Mutating an antibody Fv against ferrous iron transport protein A

The target is ferrous iron transport protein A from Clostridia: MPISMATVGTAYTIKKISGNTEVRSHLKSMGFNEGTEVKLITQLDGDVIIHVKESRVAINKDQARHILV

The starting Fv, with its heavy and light chains each numbered sequentially, is: VH: QVQLVQSGGGLVKPGGSLRLSCAASGFTFSDSYMSWIRQAPGKGLEWVSDISYNSGYIEYADFVKGRLTISRDNVKNSMYLHMNSLRVEDTAVYYCARGSVKFSVWGQGTLVTVSA VL: EIVMTQSPGTLSLSPGETATLSCRASQMVQSKYLAWYQQRRGQAPRLLIYGASNRKTDTPDRFRGSGSGTDFILTISRLEPEDFAVYYCQYPLSPHSTFGQGTKLEIK

Co-folded model of the target and the binder:
Amino acid sequence: MPISMATVGTAYTIKKISGNTEVRSHLKSMGFNEGTEVKLITQLDGDVIIHVKESRVAINKDQARHILV
Amino acid sequence: QVQLVQSGGGLVKPGGSLRLSCAASGFTFSDSYMSWIRQAPGKGLEWVSDISYNSGYIEYADFVKGRLTISRDNVKNSMYLHMNSLRVEDTAVYYCARGSVKFSVWGQGTLVTVSA
Amino acid sequence: EIVMTQSPGTLSLSPGETATLSCRASQMVQSKYLAWYQQRRGQAPRLLIYGASNRKTDTPDRFRGSGSGTDFILTISRLEPEDFAVYYCQYPLSPHSTFGQGTKLEIK
């Protein structure tokens, strides 16, 4: 499922990063990799805020749908 | 009207404990992120902790880890800050606030004084 | 960690003048998360501006937020007596929420 549909605060492991090369490269540069632990923090104003690698990272819904857990 | 009403402050000795309370009204508390922010006398604002609507996500500032515990009771529309092992440097006005990204509603503040 | 540095520390002006308050981030930030707060003496802070430039509904239009990247400005035109207060900028992804150290706007 996309991370945007996850339970807030539950730890998930990324199974797949989908999308084209540009989308995948951008998400990887922000710390989103297959096998990485993530938690959904909140969704606000069209953005999804995610805890990854000790950081809070904000991405839009179009990007977030490519993070599959 | 949207309101946060705080209680539970006071004077304690170093090593002591307090529980701060924050009671919400005028909005759906169970849908809201809640935060604690503090301000030492004459100093600026310092984020302390936040808690998600379901208590599933909780974070603490590094300077309070292991000593402070945030909690909430969605039946009573209340949030709490359990403070243990208090130090003189914890002396501050503690504010509860609605939000985690931006703080749209603030309580009136509760003074906590830690003094030998 | 992202540090928010406000300048000047204190700004002394008279009613009717225009105040310009600066907030600088130690690295690039997303302006949609930059917020400004006002704290009058003896009161809790209140949200004035969010998203760098969006006024909260009860914020007078003489308050204007601007900037992007690392440099953000709060401009207060036609200062009223109630505007003499401390102002804080805030960014929530630093990785936690962080505030600038504040700018005190005091009456000359």

Every structure and every effect on binding described here comes from computation rather than experiment.

Heavy Tyr53 in CDR-H2 rests against target Val8. What follows from mutating heavy Tyr53 to Gln? Predicted affinity decreases, and the starting Fv remains the working design. The mutant cannot be placed reliably on the target, but a polar amide probably covers valine less well than an aromatic ring does.

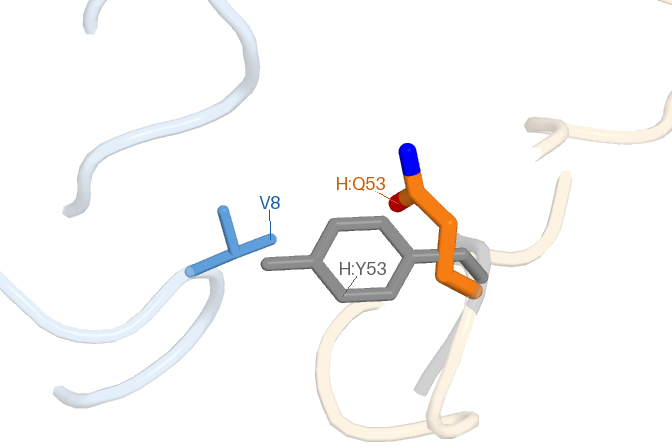
Heavy Tyr53 to Gln, overlaid on the earlier pose, with the old side chain gray, the new one orange and target Val8 blue. Here and below, any dashes link polar atoms that lie close in one sampled model; the discussion ignores those that don't recur across predictions.

What about light Leu93 to Gln, at a CDR-L3 position that lies against target Arg56? This design underperforms in silico, and its binding geometry is uncertain. Leucine's compact, nonpolar shape may suit the hydrocarbon stretch of the arginine better.

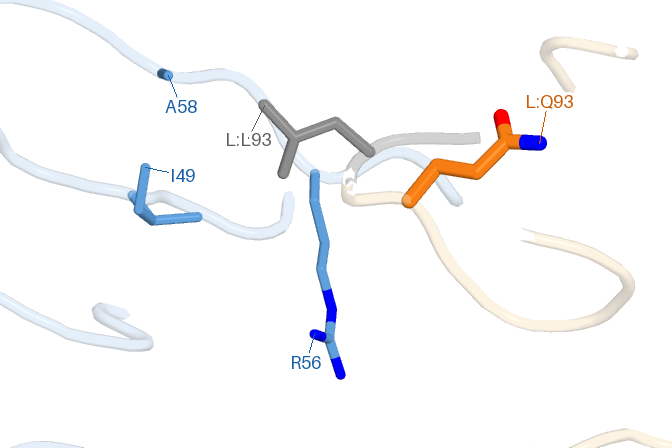
Light Leu93 to Gln, with target Ile49, Arg56 and Ala58.

Heavy Tyr33 in CDR-H1 touches target Ile41 and Thr42 and hydrogen-bonds to the Ile41 backbone. How does heavy Tyr33 to Trp fare? Predicted affinity decreases. No dependable pose emerges, though the larger indole may be too bulky for the space.

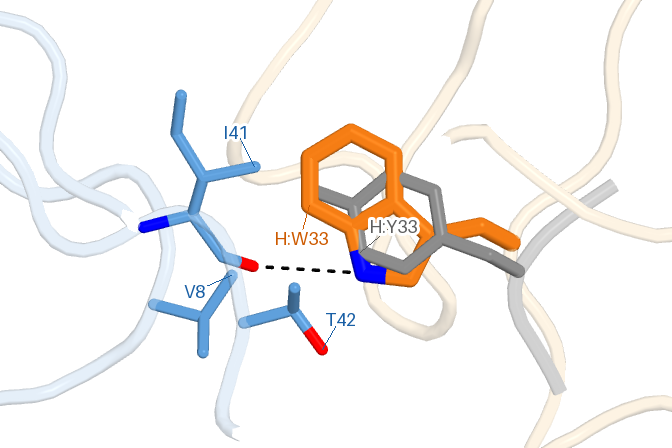
Heavy Tyr33 to Trp, with target Val8, Ile41 and Thr42.

And heavy Tyr33 to Ile, replacing the same ring beside target Ile41 and Thr42? It outperforms the starting Fv in silico and becomes the working design. The isoleucine keeps only the Thr42 contact, while target Ile49 now meets heavy Val101 instead of light Tyr33. The hydrogen bond appears dispensable, and a smaller side chain may let the surfaces settle together differently.

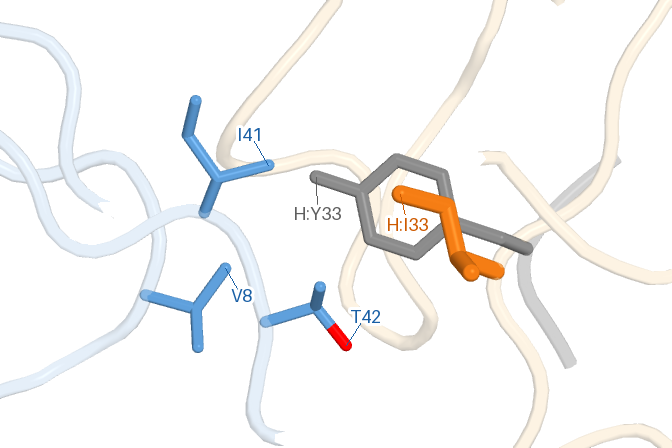
Heavy Tyr33 to Ile, with target Val8, Ile41 and Thr42.

Heavy Gly56 in CDR-H2 just grazes target Val8 and Gly9. What does heavy Gly56 to Thr do? Predicted affinity decreases. The threonine hydrogen-bonds to the Val8 backbone and sits against Gly9, so the contacts do not explain the loss. Perhaps the loop needs glycine's backbone freedom.

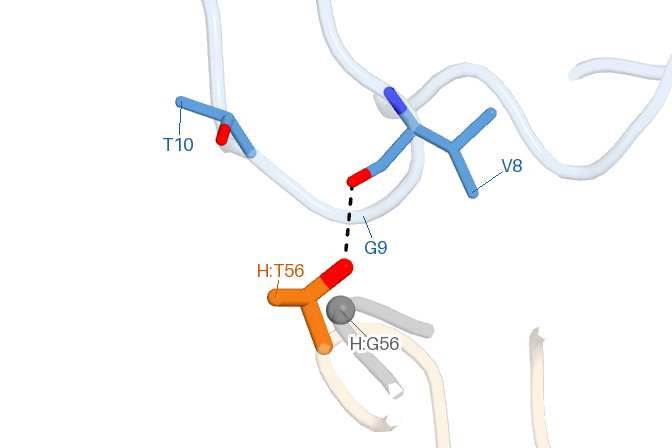
Heavy Gly56 to Thr, with target Val8, Gly9 and Thr10.

Its neighbor, heavy Tyr57, lies across target Ile41 and His51. What is the effect of heavy Tyr57 to Gln? The design underperforms by a wide margin in silico and has no trustworthy pose. A flexible amide probably cannot replace the ring's broad face on these strand residues.

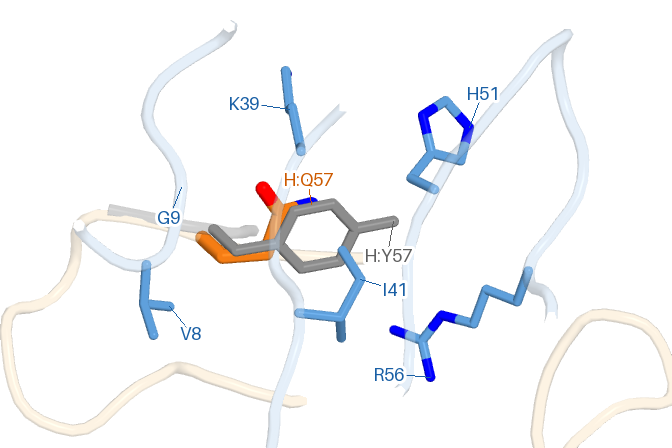
Heavy Tyr57 to Gln, with target residues including Lys39, Ile41 and His51.

How does heavy Tyr57 to Asp fare at that same contact with target Ile41 and His51? Predicted affinity decreases sharply. The new contacts are uncertain, but aspartate is short, and its charge is likely costly to bury against isoleucine, even with target Lys39 nearby.

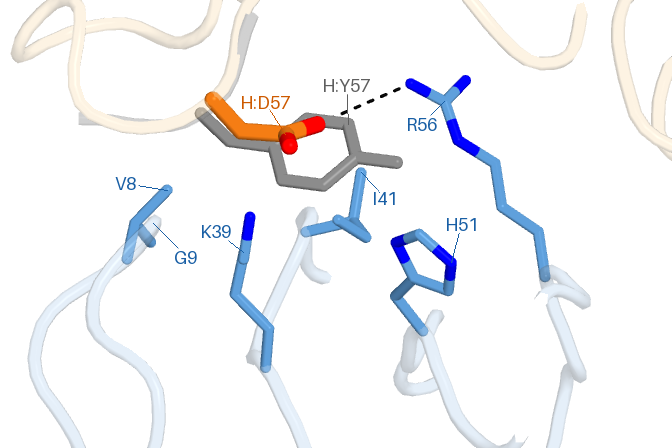
Heavy Tyr57 to Asp, with target residues including Lys39, Ile41 and His51.

Heavy Asp50 in CDR-H2 forms a salt bridge with target Arg56. What comes of heavy Asp50 to Gly? There is a large decrease in predicted affinity, and the complex cannot be modelled with confidence. Glycine has no side chain, so the arginine presumably loses a charge partner.

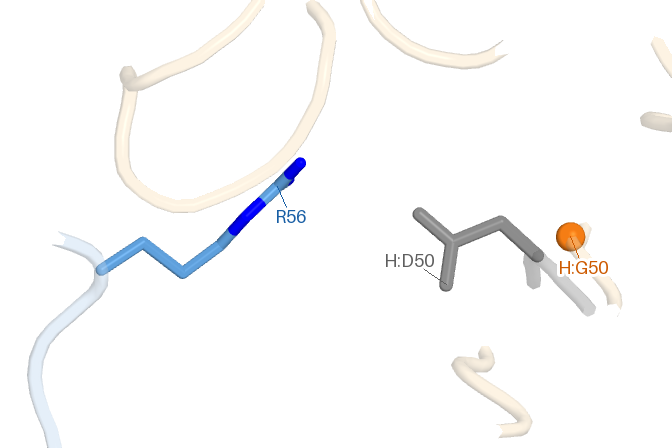
Heavy Asp50 to Gly, with target Arg56.

What happens with light Leu93 to Tyr, where the leucine flanks target Arg56? In silico, it greatly underperforms the working design. With no reliable pose, one can only infer that a long, rigid ring fits poorly where a branched aliphatic group sat.

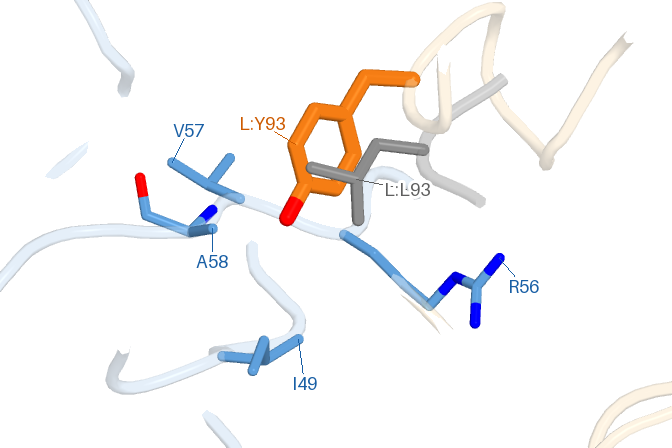
Light Leu93 to Tyr, with target Ile49, Arg56, Val57 and Ala58.

Heavy Asp50 to Trp exchanges a salt-bridge partner of target Arg56 for an indole. Which way does the prediction move? Predicted affinity decreases steeply, and the pose is unresolved. Aromatic rings can stack on arginine, but here the lost charge and added bulk probably outweigh any such benefit.

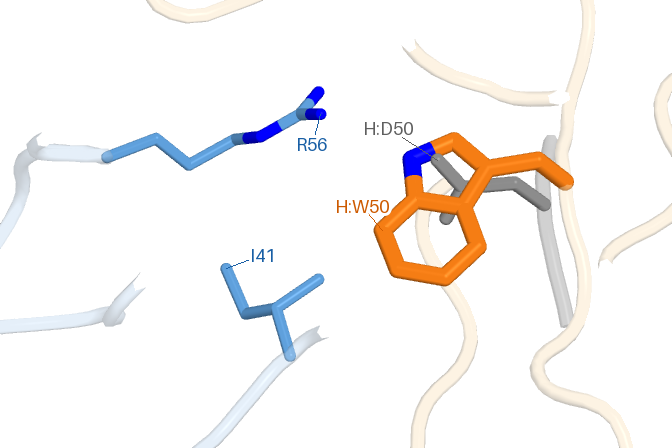
Heavy Asp50 to Trp, with target Ile41 and Arg56.

What if the mutation is heavy Asp50 to Tyr, offering target Arg56 a phenol in place of the carboxylate? This design also underperforms severely in silico, without a credible pose. Since tiny and large neutral replacements all lose, the missing negative charge is the likeliest common cause.

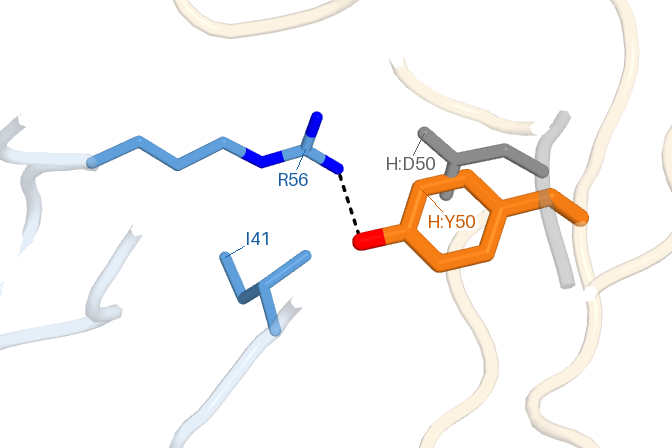
Heavy Asp50 to Tyr, with target Ile41 and Arg56.

Light Pro92 in CDR-L3 makes only glancing contact with target Arg56. How does light Pro92 to Glu turn out? Predicted affinity decreases greatly. No firm placement is found, so there is no evidence of a new salt bridge. Proline may matter mainly because its ring constrains the loop.

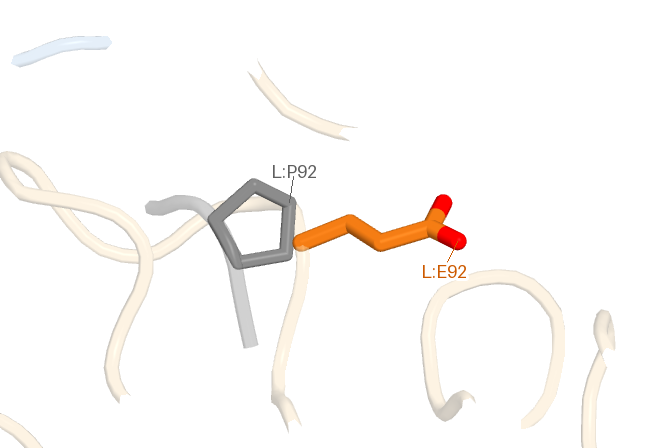
Light Pro92 to Glu, overlaid on the earlier pose, with no target residue near enough to draw.

Heavy Lys102 in CDR-H3 forms a salt bridge with target Asp45. What results from heavy Lys102 to Arg? Predicted affinity increases greatly, and the mutation joins heavy Ile33 in the working design. Arginine keeps the salt bridge and also leans on target Leu44, while heavy Ser100 gains a hydrogen bond to target Arg56. The longer side chain, with its flat guanidinium group, probably allows charge pairing and packing at once.

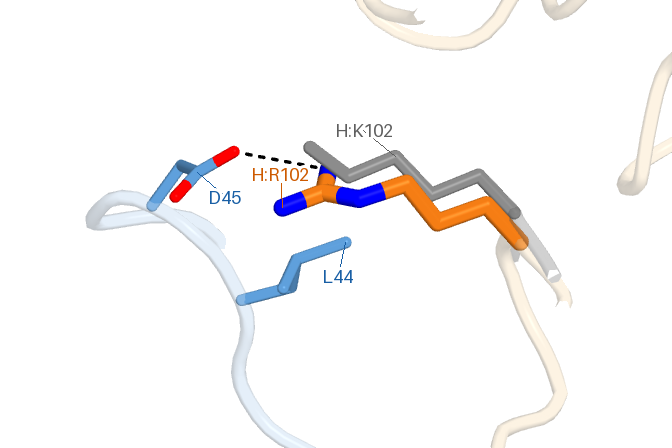
Heavy Lys102 to Arg, with target Leu44 and Asp45.

What does light Pro92 to Ile do at the position that brushes target Arg56? The design underperforms heavily in silico, and its contacts cannot be assigned. With both charged and nonpolar replacements losing, proline's effect on loop shape seems the better explanation.

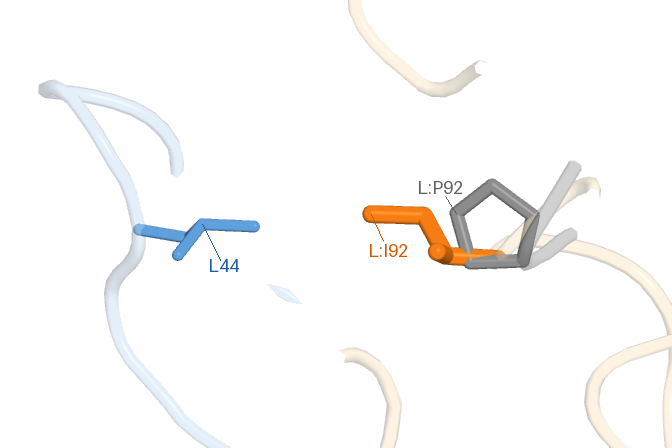
Light Pro92 to Ile, with target Leu44.

Heavy Val101 in CDR-H3 nestles against target Leu44 and Ile49. How does heavy Val101 to Leu compare? Predicted affinity decreases. Leucine keeps both contacts and reaches target Thr42, but heavy Asn54 loses its packing against target Val8. The extra bulk may shift the Fv enough to loosen another part of the interface.

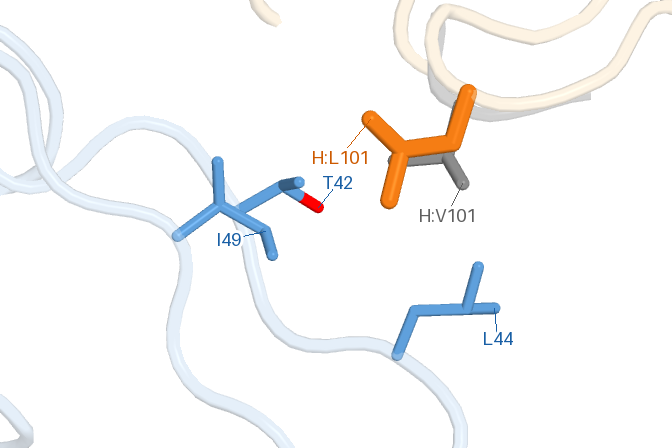
Heavy Val101 to Leu, with target Thr42, Leu44 and Ile49.

Light Leu93 to Glu puts an acid where leucine touches target Arg56. What is the outcome? The design underperforms markedly in silico and yields no convincing pose. Together with the glutamine and tyrosine results, this suggests that the position needs aliphatic shape more than a complementary charge.

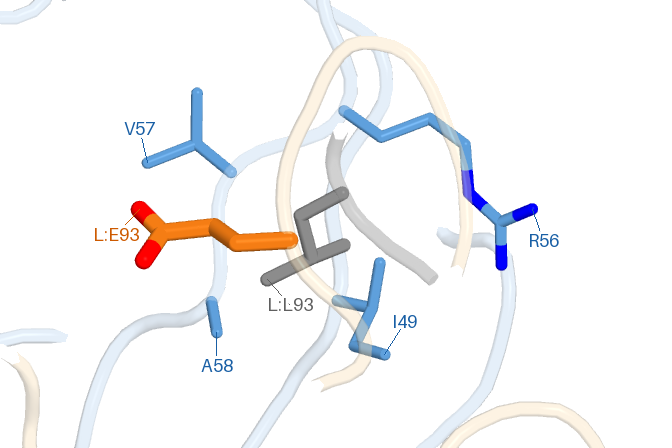
Light Leu93 to Glu, with target Ile49, Arg56, Val57 and Ala58.

In the working design, heavy Tyr57 covers target Lys39, Ile41 and His51. What follows from heavy Tyr57 to Ser? A large decrease in predicted affinity. Serine only skims target Gly9, Lys39 and Ile41, and heavy Asn54 stops packing against target Val8. Target Arg56 loses its hydrogen bond with heavy Ser100, and its salt bridge with heavy Glu59 becomes a simple contact. The ring thus seems to brace the interface beyond its own patch.

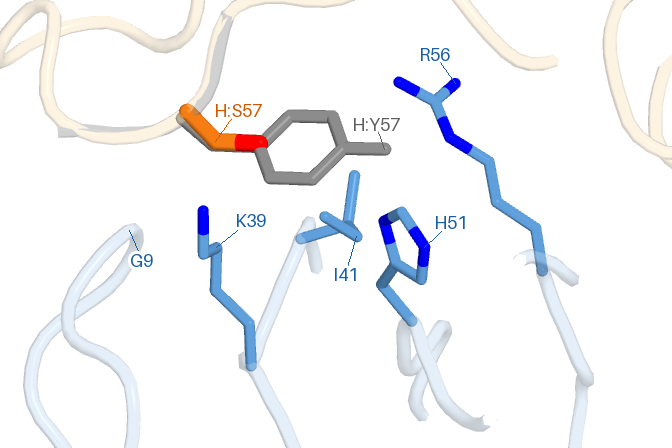
Heavy Tyr57 to Ser, with target Gly9, Lys39, Ile41, His51 and Arg56.

Light Pro95 in CDR-L3 sits against target Ser55. How does light Pro95 to Gln fare? It outperforms the working design in silico and is kept. The glutamine hardly reaches target Glu54 and Ser55, but the backbone of light Ser94 gains hydrogen bonds to target Ser55 and to the backbone of target Arg56. Removing the proline probably frees the neighboring backbone to make them.

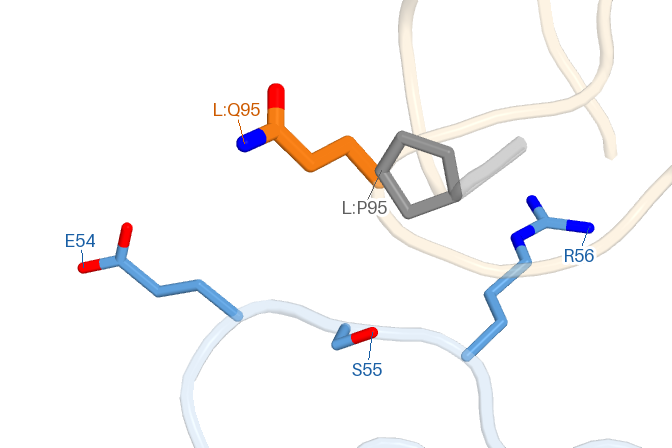
Light Pro95 to Gln, with target Glu54, Ser55 and Arg56.

The best design overall combines heavy Tyr33 to Ile, heavy Lys102 to Arg and light Pro95 to Gln. It far outperforms the starting Fv in silico, and its interface is modelled with confidence. Its sequence is: VH: QVQLVQSGGGLVKPGGSLRLSCAASGFTFSDSIMSWIRQAPGKGLEWVSDISYNSGYIEYADFVKGRLTISRDNVKNSMYLHMNSLRVEDTAVYYCARGSVRFSVWGQGTLVTVSA VL: EIVMTQSPGTLSLSPGETATLSCRASQMVQSKYLAWYQQRRGQAPRLLIYGASNRKTDTPDRFRGSGSGTDFILTISRLEPEDFAVYYCQYPLSQHSTFGQGTKLEIK

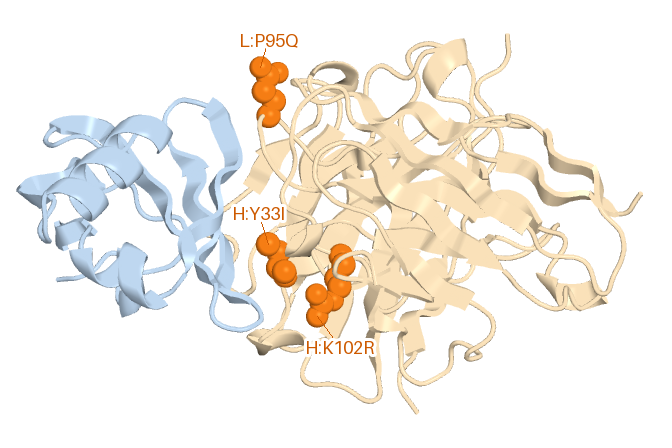
The final complex, with the target pale blue, the Fv pale orange and the mutated side chains as orange spheres.

The predictions favor a binder that surrounds target Arg56. Heavy Asp50 and Glu59 supply negative charge, heavy Ser100 a hydrogen bond, light Leu93 an aliphatic flank and light Ser94 backbone pairing, apparently helped by glutamine at light 95. They also favor aromatic rings at heavy 57, over target Gly9, Lys39, Ile41 and His51, and at heavy 53, which joins heavy Asn54 on target Val8.

Elsewhere, the preferred fit has isoleucine rather than a large ring at heavy 33, a compact valine at heavy 101 against target Leu44 and Ile49, and arginine at heavy 102 spanning target Leu44 and Asp45. Light Lys32 and Tyr33 engage target Asp47, though no mutation tests them. The predictions argue against neutralizing heavy Asp50, trading the CDR-H2 tyrosines for smaller polar residues, making light Leu93 polar or aromatic, and enlarging heavy Val101. They also favor keeping heavy Gly56 and light Pro92, which touch little but may shape their loops.